Interviewer: The target is a globin domain-containing protein from Oweniidae, and the site is a mostly helical surface on it. The binder is a 72-residue minibinder.

Target sequence: MECMPGKESRIDDEKGDNMDTVEPGTGLTPREKNALRDTWAVVMQDKRKNGFLFFKKFFEMFPKMQGYFKFRDVELNDLEENATFKLHAGKVFTQINNMVENLDNVPELVGIIKGVGSDHAPNGITAEAFENLRDAFLAFLVERMSATITPFQKTSWEKVMGVIVALAQDGFNSAKGTQ

Starting binder: MSPEERRRRREFEEAERALEEIARDGGPAGRELAREMRRYLHEAYDGGNAELHDFVVEVIREVLEKVRRALQ

The two are predicted to dock like this:
């Protein structure tokens, strides 16, 4: 049976054993990458609301993290309409989107993630901040998509967030070492 | 230049004018907000980041609308 790869940018889950062949640069399989794309596409359908809900979860779980932002004194439910917050949340979601769009371009993906890490070196945070962000993002995603997210989709995000944290911490620590 | 690139250039120029109006008419808070929004606008435009550009332009338009309504 021949594969029909069509016009889609993703690899079809049902087409054979290469769907589960680990790509060495990321440690991800094509099936995992599709799980990421499928869930992320849903999140981006309501990106402003989901950006707010993610950061609300982040600051609920890690209240001290809000102190690093200009909106440190804004009540959490007022963040949704705060212009500075909207710009920051939009930028973060755009960065995640750029990572998802580059899952098959390892050099670009690695550069994007390390660049995010190094850009945060002068901000007064510690490397632990990236672990906090991972934990909050995973909690947000599971809560927001609780009716539809599969165990495989959840595990795929746990895996890529581990990769993202490691690479962002590497970029962060390297930038601090050269300051 | 592609039609999308021409559109983004026009939107960038429009957004710059909107930021000037926000800074002029929005008081001290408006001046500070305009300065912050300008950083995001230039980051998106200089970096060729079409998605961030569209998002930033939309937020600037919303803030301009709020400033204009407050003057009525």
């Amino acid at each position: 049976m021949e594969c029909m790869p069509g016009k889609e940018s993703r690899i079809d889950d049902e087409k054979g054993d290469n769907m589960d062949t680990v790509e060495p640069g990321t440690g991800l399989t094509p099936r995992e990458k599709n799980a990421l794309r499928d869930t992320w596409a849903v999140v981006m359908q309501d990106k402003r609301k989901n950006g707010f809900l993610f950061f609300k979860k982040f600051f609920e779980m890690f209240p001290k993290m809000q102190g690093y932002f200009k909106f440190r004194d804004v009540e959490l439910n007022d963040l949704e309409e705060n212009a500075t917050f909207k710009l920051h949340a939009g930028k973060v979601f755009t960065q995640i989107n750029n990572m998802v769009e580059n899952l098959d371009n390892v050099p670009e993906l690695v550069g994007i993630i390390k660049g995010v890490g190094s850009d945060h070196a002068p901000n007064g945070i510690t490397a632990e901040a990236f672990e906090n962000l991972r934990d909050a993002f995973l909690a947000f995603l599971v809560e927001r998509m609780s009716a539809t997210i599969t165990p495989f989709q959840k595990t795929s995000w746990e895996k890529v967030m581990g990769v993202i944290v490691a690479l962002a911490q590497d970029g962060f620590n390297s930038a601090k070492g050269t300051q | 230049m592609s039609p999308e690139e021409r559109r983004r250039r026009r939107e960038f120029e429009e957004a710059e004018r909107a930021l000037e109006e926000i800074a002029r008419d929005g008081g001290p808070a408006g001046r500070e907000l305009a300065r912050e929004m300008r950083r995001y606008l230039h980051e998106a435009y200089d970096g060729g980041n079409a998605e961030l550009h569209d998002f930033v332009v939309e937020v600037i338009r919303e803030v301009l609308e709020k400033v204009r309504r407050a003057l009525q």

How do they meet?

Designer: The binder's second and third helices cover the target's Leu87, while binder glutamates pair with the target's Lys47, Arg48, Lys70, Lys86 and Lys91. All structures and effects on binding here come from computation, not experiment. Each mutant is compared with the template, the best design so far.

Interviewer: What does phenylalanine 55 to isoleucine do, in the binder's third helix?

Designer: It is predicted to improve binding, and becomes the template. Phe55 rests against the target's Arg48 and Gly90, while Ile55 keeps only Gly90. A smaller hydrophobic group may fit better here, though the contacts alone don't explain the gain.

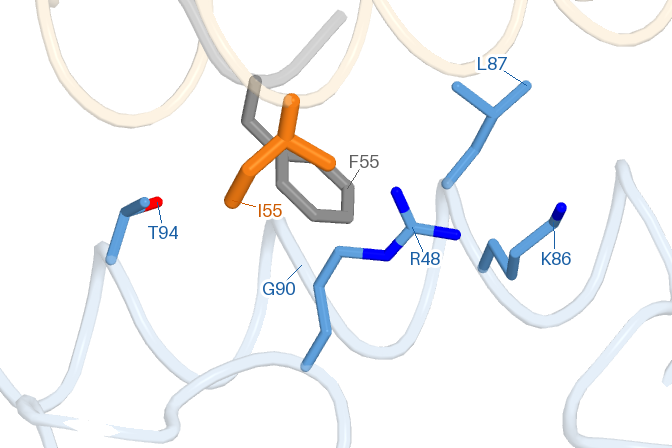
Phenylalanine 55 to isoleucine near target Arg48 and Gly90, with the old side chain gray, the new one orange and target residues blue. These views use one predicted model apiece and draw its polar contacts as dashes; some don't hold up in repeat predictions, and the text doesn't count them.

Interviewer: And leucine 52 to histidine with valine 59 to methionine?

Designer: That is computed to be very unfavorable. Leu52 lies against the target's Lys91, and Val59 against its Ala83 and Leu87. The mutant cannot be placed reliably. Added polarity or length may spoil the packing, but neither replacement is isolated.

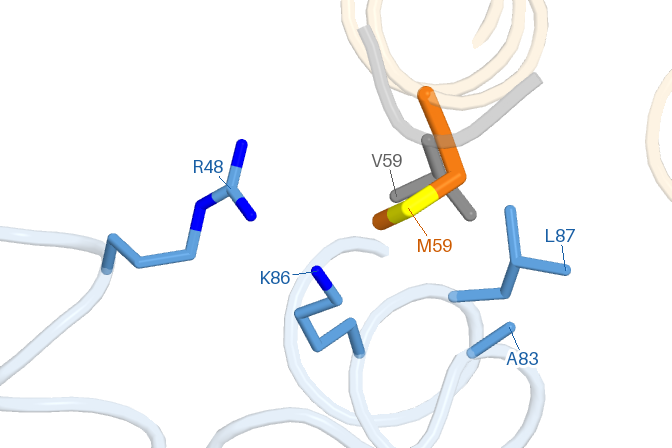
Valine 59 to methionine beside target Ala83, Lys86 and Leu87.

Interviewer: Glutamate 36 to phenylalanine, in the second helix, with valine 59 to alanine?

Designer: The pair is predicted to diminish binding sharply. Phe36 gives up a salt bridge to the target's Lys70, though it still touches that lysine and Thr84 and adds Leu87. Ala59 loses the target's Ala83 and only grazes Leu87, possibly leaving a gap.

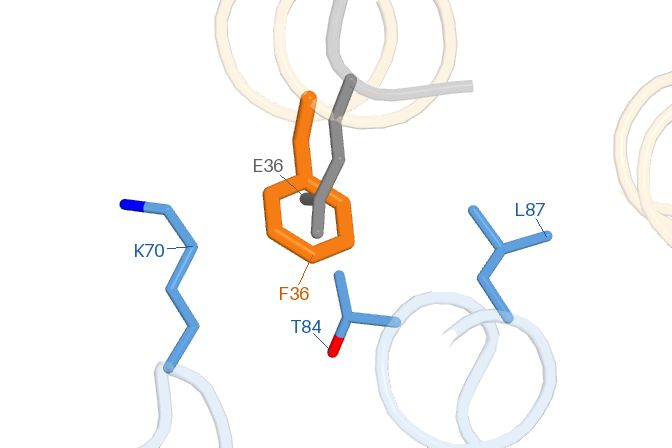
Glutamate 36 to phenylalanine with target Lys70, Thr84 and Leu87.

Interviewer: What about valine 59 to isoleucine alone?

Designer: It is predicted to be harmless, without a gain, so Val59 stays. Ile59 keeps the target's Leu87 and trades Ala83 for Lys86, while binder Glu32 gains a salt bridge to target Lys70. Another branched hydrophobic residue apparently serves equally well.

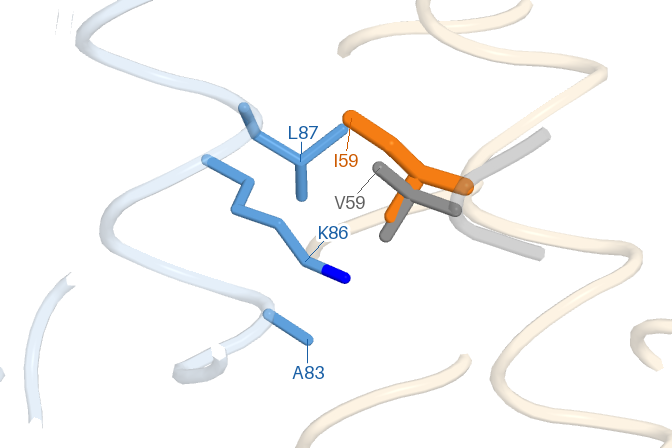
Valine 59 to isoleucine against target Ala83, Lys86 and Leu87.

Interviewer: Glutamate 36 to tyrosine?

Designer: By the score it is level with the template, and is not kept. The ring lies on the target's Lys70, Thr84 and Leu87, perhaps repaying the lost salt bridge. Since phenylalanine makes the same contacts, this hints that Ala59 is the costly half of the earlier pair.

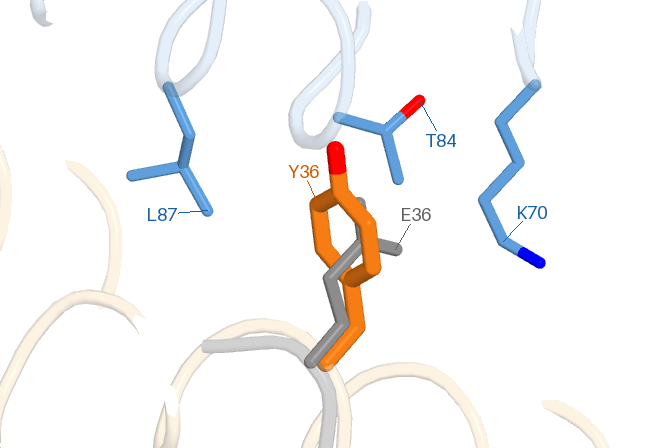
Glutamate 36 to tyrosine beside target Lys70, Thr84 and Leu87.

Interviewer: In the third helix, glutamate 62 to isoleucine?

Designer: That is predicted to impair binding severely. Glu62 forms salt bridges with the target's Arg48 and Lys86, whereas Ile62 scarcely reaches the lysine. It seems to surrender charge pairing for almost no packing.

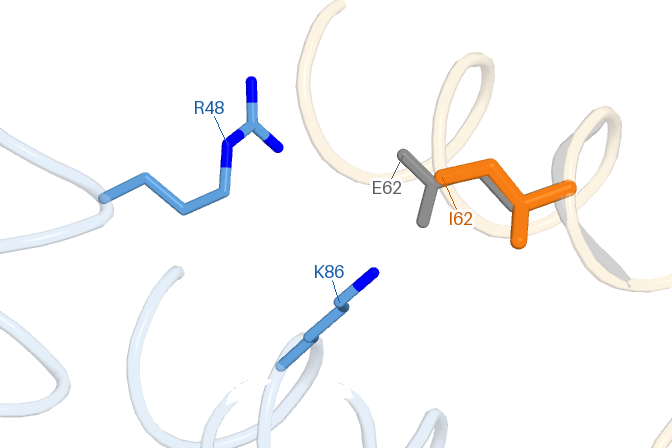
Glutamate 62 to isoleucine near target Arg48 and Lys86.

Interviewer: Glutamate 36 to tryptophan together with valine 59 to glutamate?

Designer: This mutant is far inferior by the score. Trp36 touches only the target's Lys70, without the salt bridge. Glu59 gains one with the target's Lys86, but sits against its nonpolar Ala83 and Leu87. Shielding a charge from water there may be costly, although either replacement could be responsible.

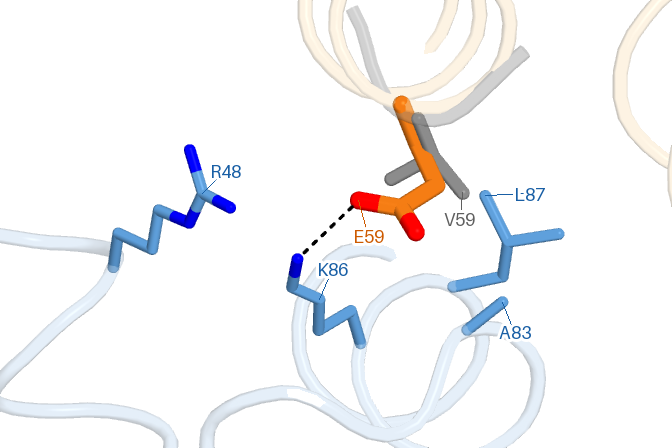
Valine 59 to glutamate among target Ala83, Lys86 and Leu87.

Interviewer: Glutamate 11 to aspartate with glutamate 51 to leucine?

Designer: Together they are predicted to boost binding, and both enter the template. Position 11, in the first helix, has no lasting target contact either way. In the third helix, Glu51 touches only the target's Thr94, while Leu51 also reaches Lys47 and Asn97. That broader packing is the likelier cause, though the pair cannot prove it.

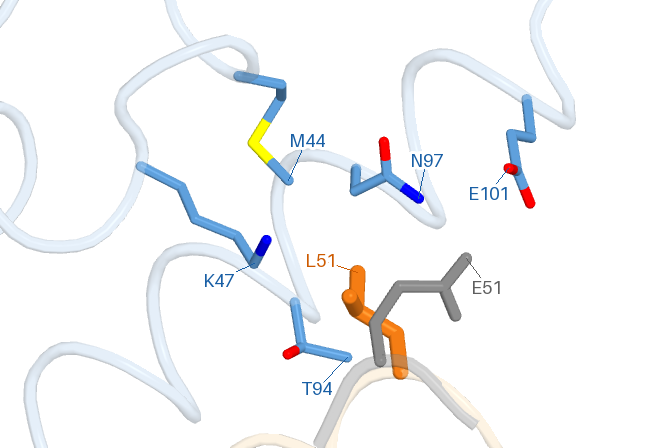
Glutamate 51 to leucine near target Lys47, Thr94 and Asn97.

Interviewer: How does isoleucine 55 to arginine fare?

Designer: It is predicted to be very harmful. In this template, Ile55 sits against the target's Lys47 and Gly90. Arg55 instead brings a positive charge up to its Arg48 and Lys86, and binder Glu62 loses its bridge to that Arg48. Repulsion is a plausible explanation.

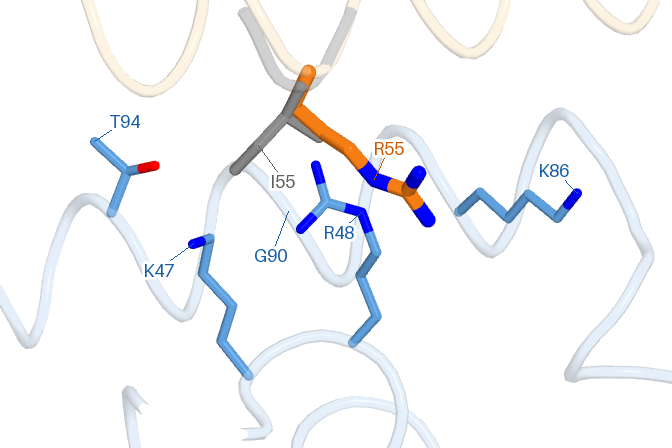
Isoleucine 55 to arginine among target Lys47, Arg48, Lys86 and Gly90.

Interviewer: Glutamate 62 to tryptophan?

Designer: The replacement is computed to be neutral, so Glu62 remains. Both salt bridges go, but Trp62 spreads over the target's Glu81, Ala83 and Lys86, and binder Lys66 no longer sits near that lysine's like charge. A large ring may recover through packing what isoleucine cannot.

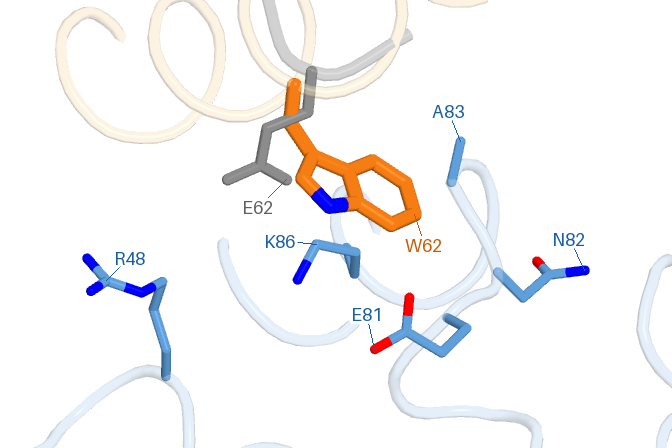
Glutamate 62 to tryptophan with target Arg48, Glu81, Ala83 and Lys86.

Interviewer: Leucine 52 to isoleucine plus valine 59 to alanine?

Designer: They are predicted to diminish binding greatly. In the template, Leu52 covers the target's Lys91 and Thr94, and Val59 its Ala83 and Leu87. The mutant has no trustworthy bound arrangement to inspect. Ala59 is again a suspect, but altered branching at 52 may matter too.

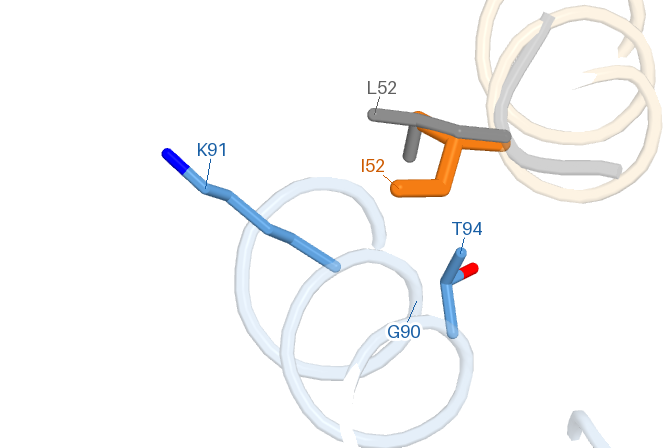
Leucine 52 to isoleucine, overlaid on the template's pose, near target Gly90, Lys91 and Thr94.

Interviewer: Glutamate 32 to aspartate, in the second helix?

Designer: Predicted binding is essentially unchanged, and the template stands. Glu32 only brushes the target's Lys70, and the shorter Asp32 has no stable contact, so there seems little to lose.

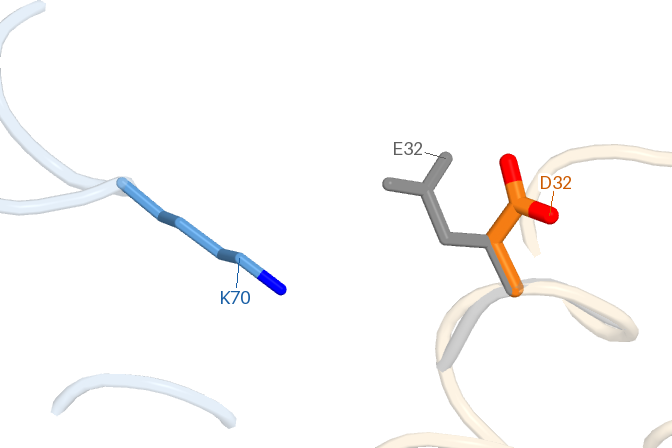
Glutamate 32 to aspartate near target Lys70.

Interviewer: Arginine 9 to alanine?

Designer: It is predicted to be harmless, but is not adopted. Neither side chain at this first-helix position engages the target.

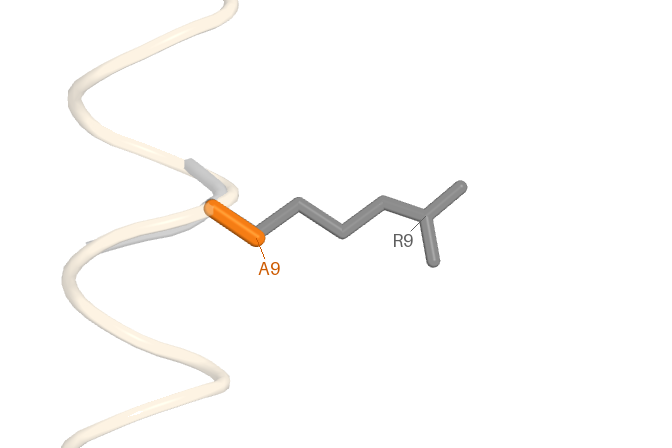
Arginine 9 to alanine, with no target residue close enough to draw.

Interviewer: What happens with glutamate 36 to lysine?

Designer: It is computed to be strongly unfavorable. Here Glu36 makes a salt bridge with the target's Lys70 and a hydrogen bond with its Thr84. Lys36 loses both and merely leans on Lys70. Unlike tyrosine, it adds positive charge and no wider packing, which may explain the difference.

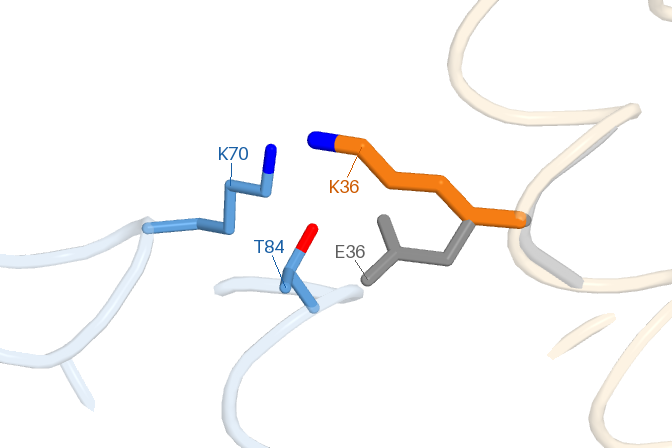
Glutamate 36 to lysine beside target Lys70 and Thr84.

Interviewer: Asparagine 49 to aspartate, in the loop before the third helix?

Designer: The mutant ties by the score, so Asn49 stays. Asparagine skims the target's Thr94, and aspartate skims Thr94 and Asn98, probably too lightly to matter.

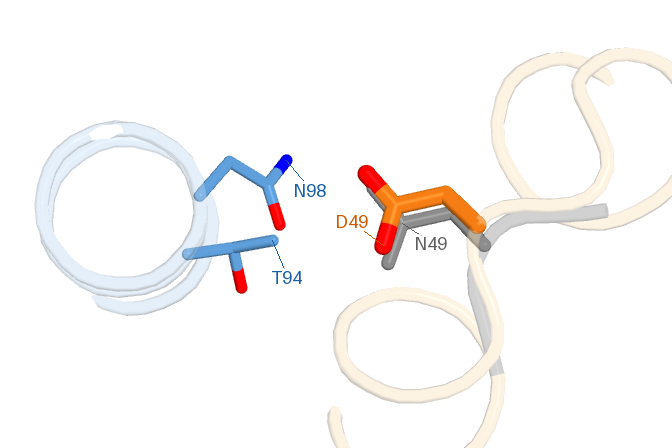
Asparagine 49 to aspartate near target Thr94 and Asn98.

Interviewer: Leucine 51 to glutamate with isoleucine 55 to alanine?

Designer: This combination is predicted to impair binding. Glu51 keeps the target's Thr94, forms a salt bridge with its Lys47 and hydrogen-bonds to Asn97. Ala55 loses isoleucine's hold on target Lys47 and Gly90, and binder Glu36 leaves target Thr84. The new polar contacts apparently don't cover those losses.

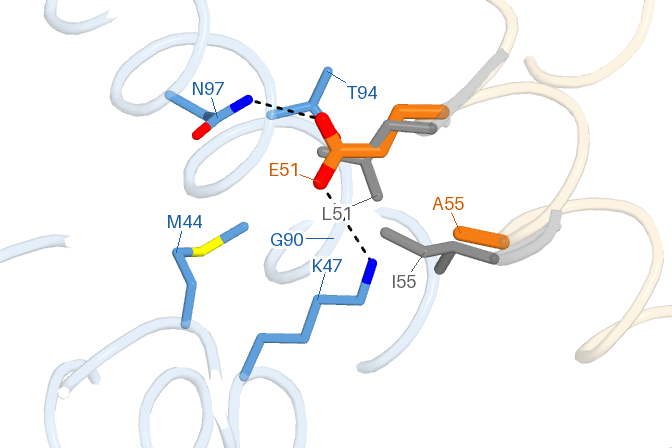
Leucine 51 to glutamate and isoleucine 55 to alanine, with target Lys47, Gly90, Thr94 and Asn97.

Interviewer: Glutamate 36 to glutamine with glutamate 43 to lysine, both in the second helix?

Designer: The pair is predicted to be harmful. Gln36 keeps the hydrogen bond to the target's Thr84 but cannot form a salt bridge with Lys70. Lys43 turns a bridge with the target's Lys91 into a meeting of like charges. Either could contribute.

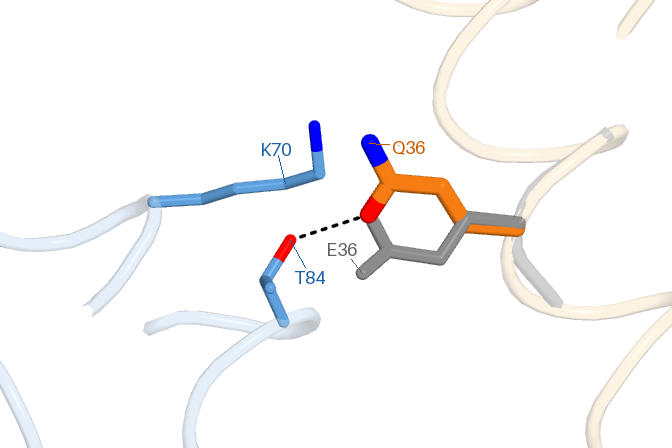
Glutamate 36 to glutamine beside target Lys70 and Thr84.

Interviewer: Leucine 51 to glutamate with isoleucine 55 to phenylalanine?

Designer: It is inferior by the score. Glu51 hardly reaches the target's Asn97, where leucine also covers Lys47 and Thr94. Phe55 keeps the target's Gly90 but exchanges Lys47 for Arg48 and Lys86, and binder Leu52 loses target Thr94. This mutant is the starting binder plus Asp11, suggesting that Asp11 alone does not supply the gains.

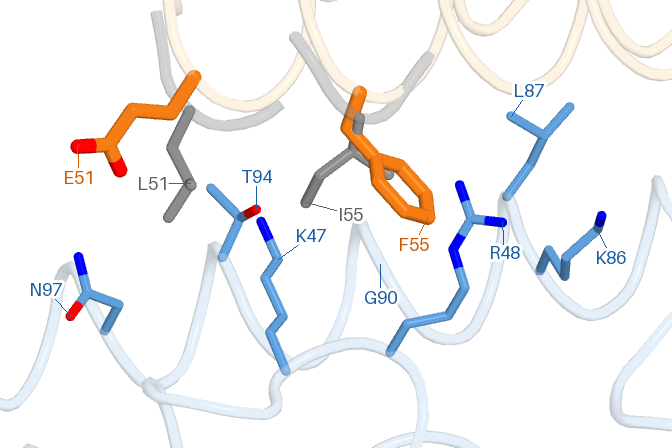
Leucine 51 to glutamate and isoleucine 55 to phenylalanine, with target Lys47, Arg48, Gly90 and Asn97.

Interviewer: Which design is best overall?

Designer: The one carrying glutamate 11 to aspartate, glutamate 51 to leucine and phenylalanine 55 to isoleucine. It is far superior to the start by the score, and its interface is predicted with confidence.

Final binder: MSPEERRRRRDFEEAERALEEIARDGGPAGRELAREMRRYLHEAYDGGNALLHDIVVEVIREVLEKVRRALQ

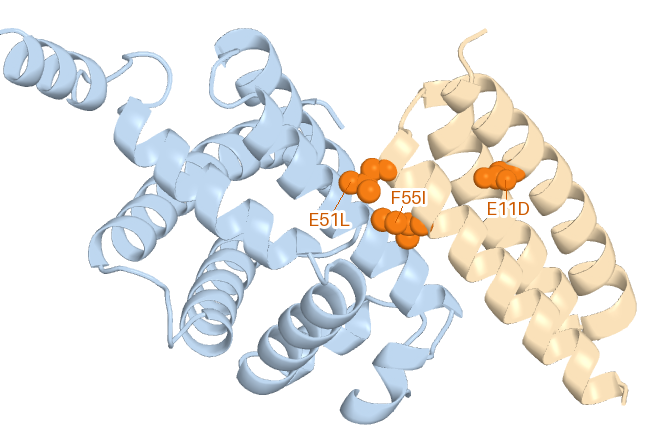
The final complex, with the target pale blue, the binder pale orange and binder Asp11, Leu51 and Ile55 as orange spheres.

Interviewer: So what does this target want from a binder?

Designer: The predictions favor a hydrophobic center with an acidic rim. On the third helix, that means medium aliphatic side chains: Leu51 on the target's Lys47, Thr94 and Asn97, Leu52 on its Lys91 and Thr94, Ile55 over its Gly90, and valine or isoleucine at 59 on its Leu87. Binder Met37, Tyr40 and Val56 also surround that leucine, though no mutant probes them.

At the rim, they favor binder Glu36 facing target Lys70, Glu62 facing target Arg48 and Lys86, and probably Glu43 facing target Lys91. Tyrosine at 36 or tryptophan at 62 can stand in without gain, and binder positions 9, 32 and 49 tolerate the replacements tried. The predictions argue against positive charge at 36 or 55 and isoleucine at 62. Less certainly, since the evidence comes from paired replacements, they also discourage lysine at 43, changing Leu52, alanine at 55, and alanine, methionine or glutamate at 59.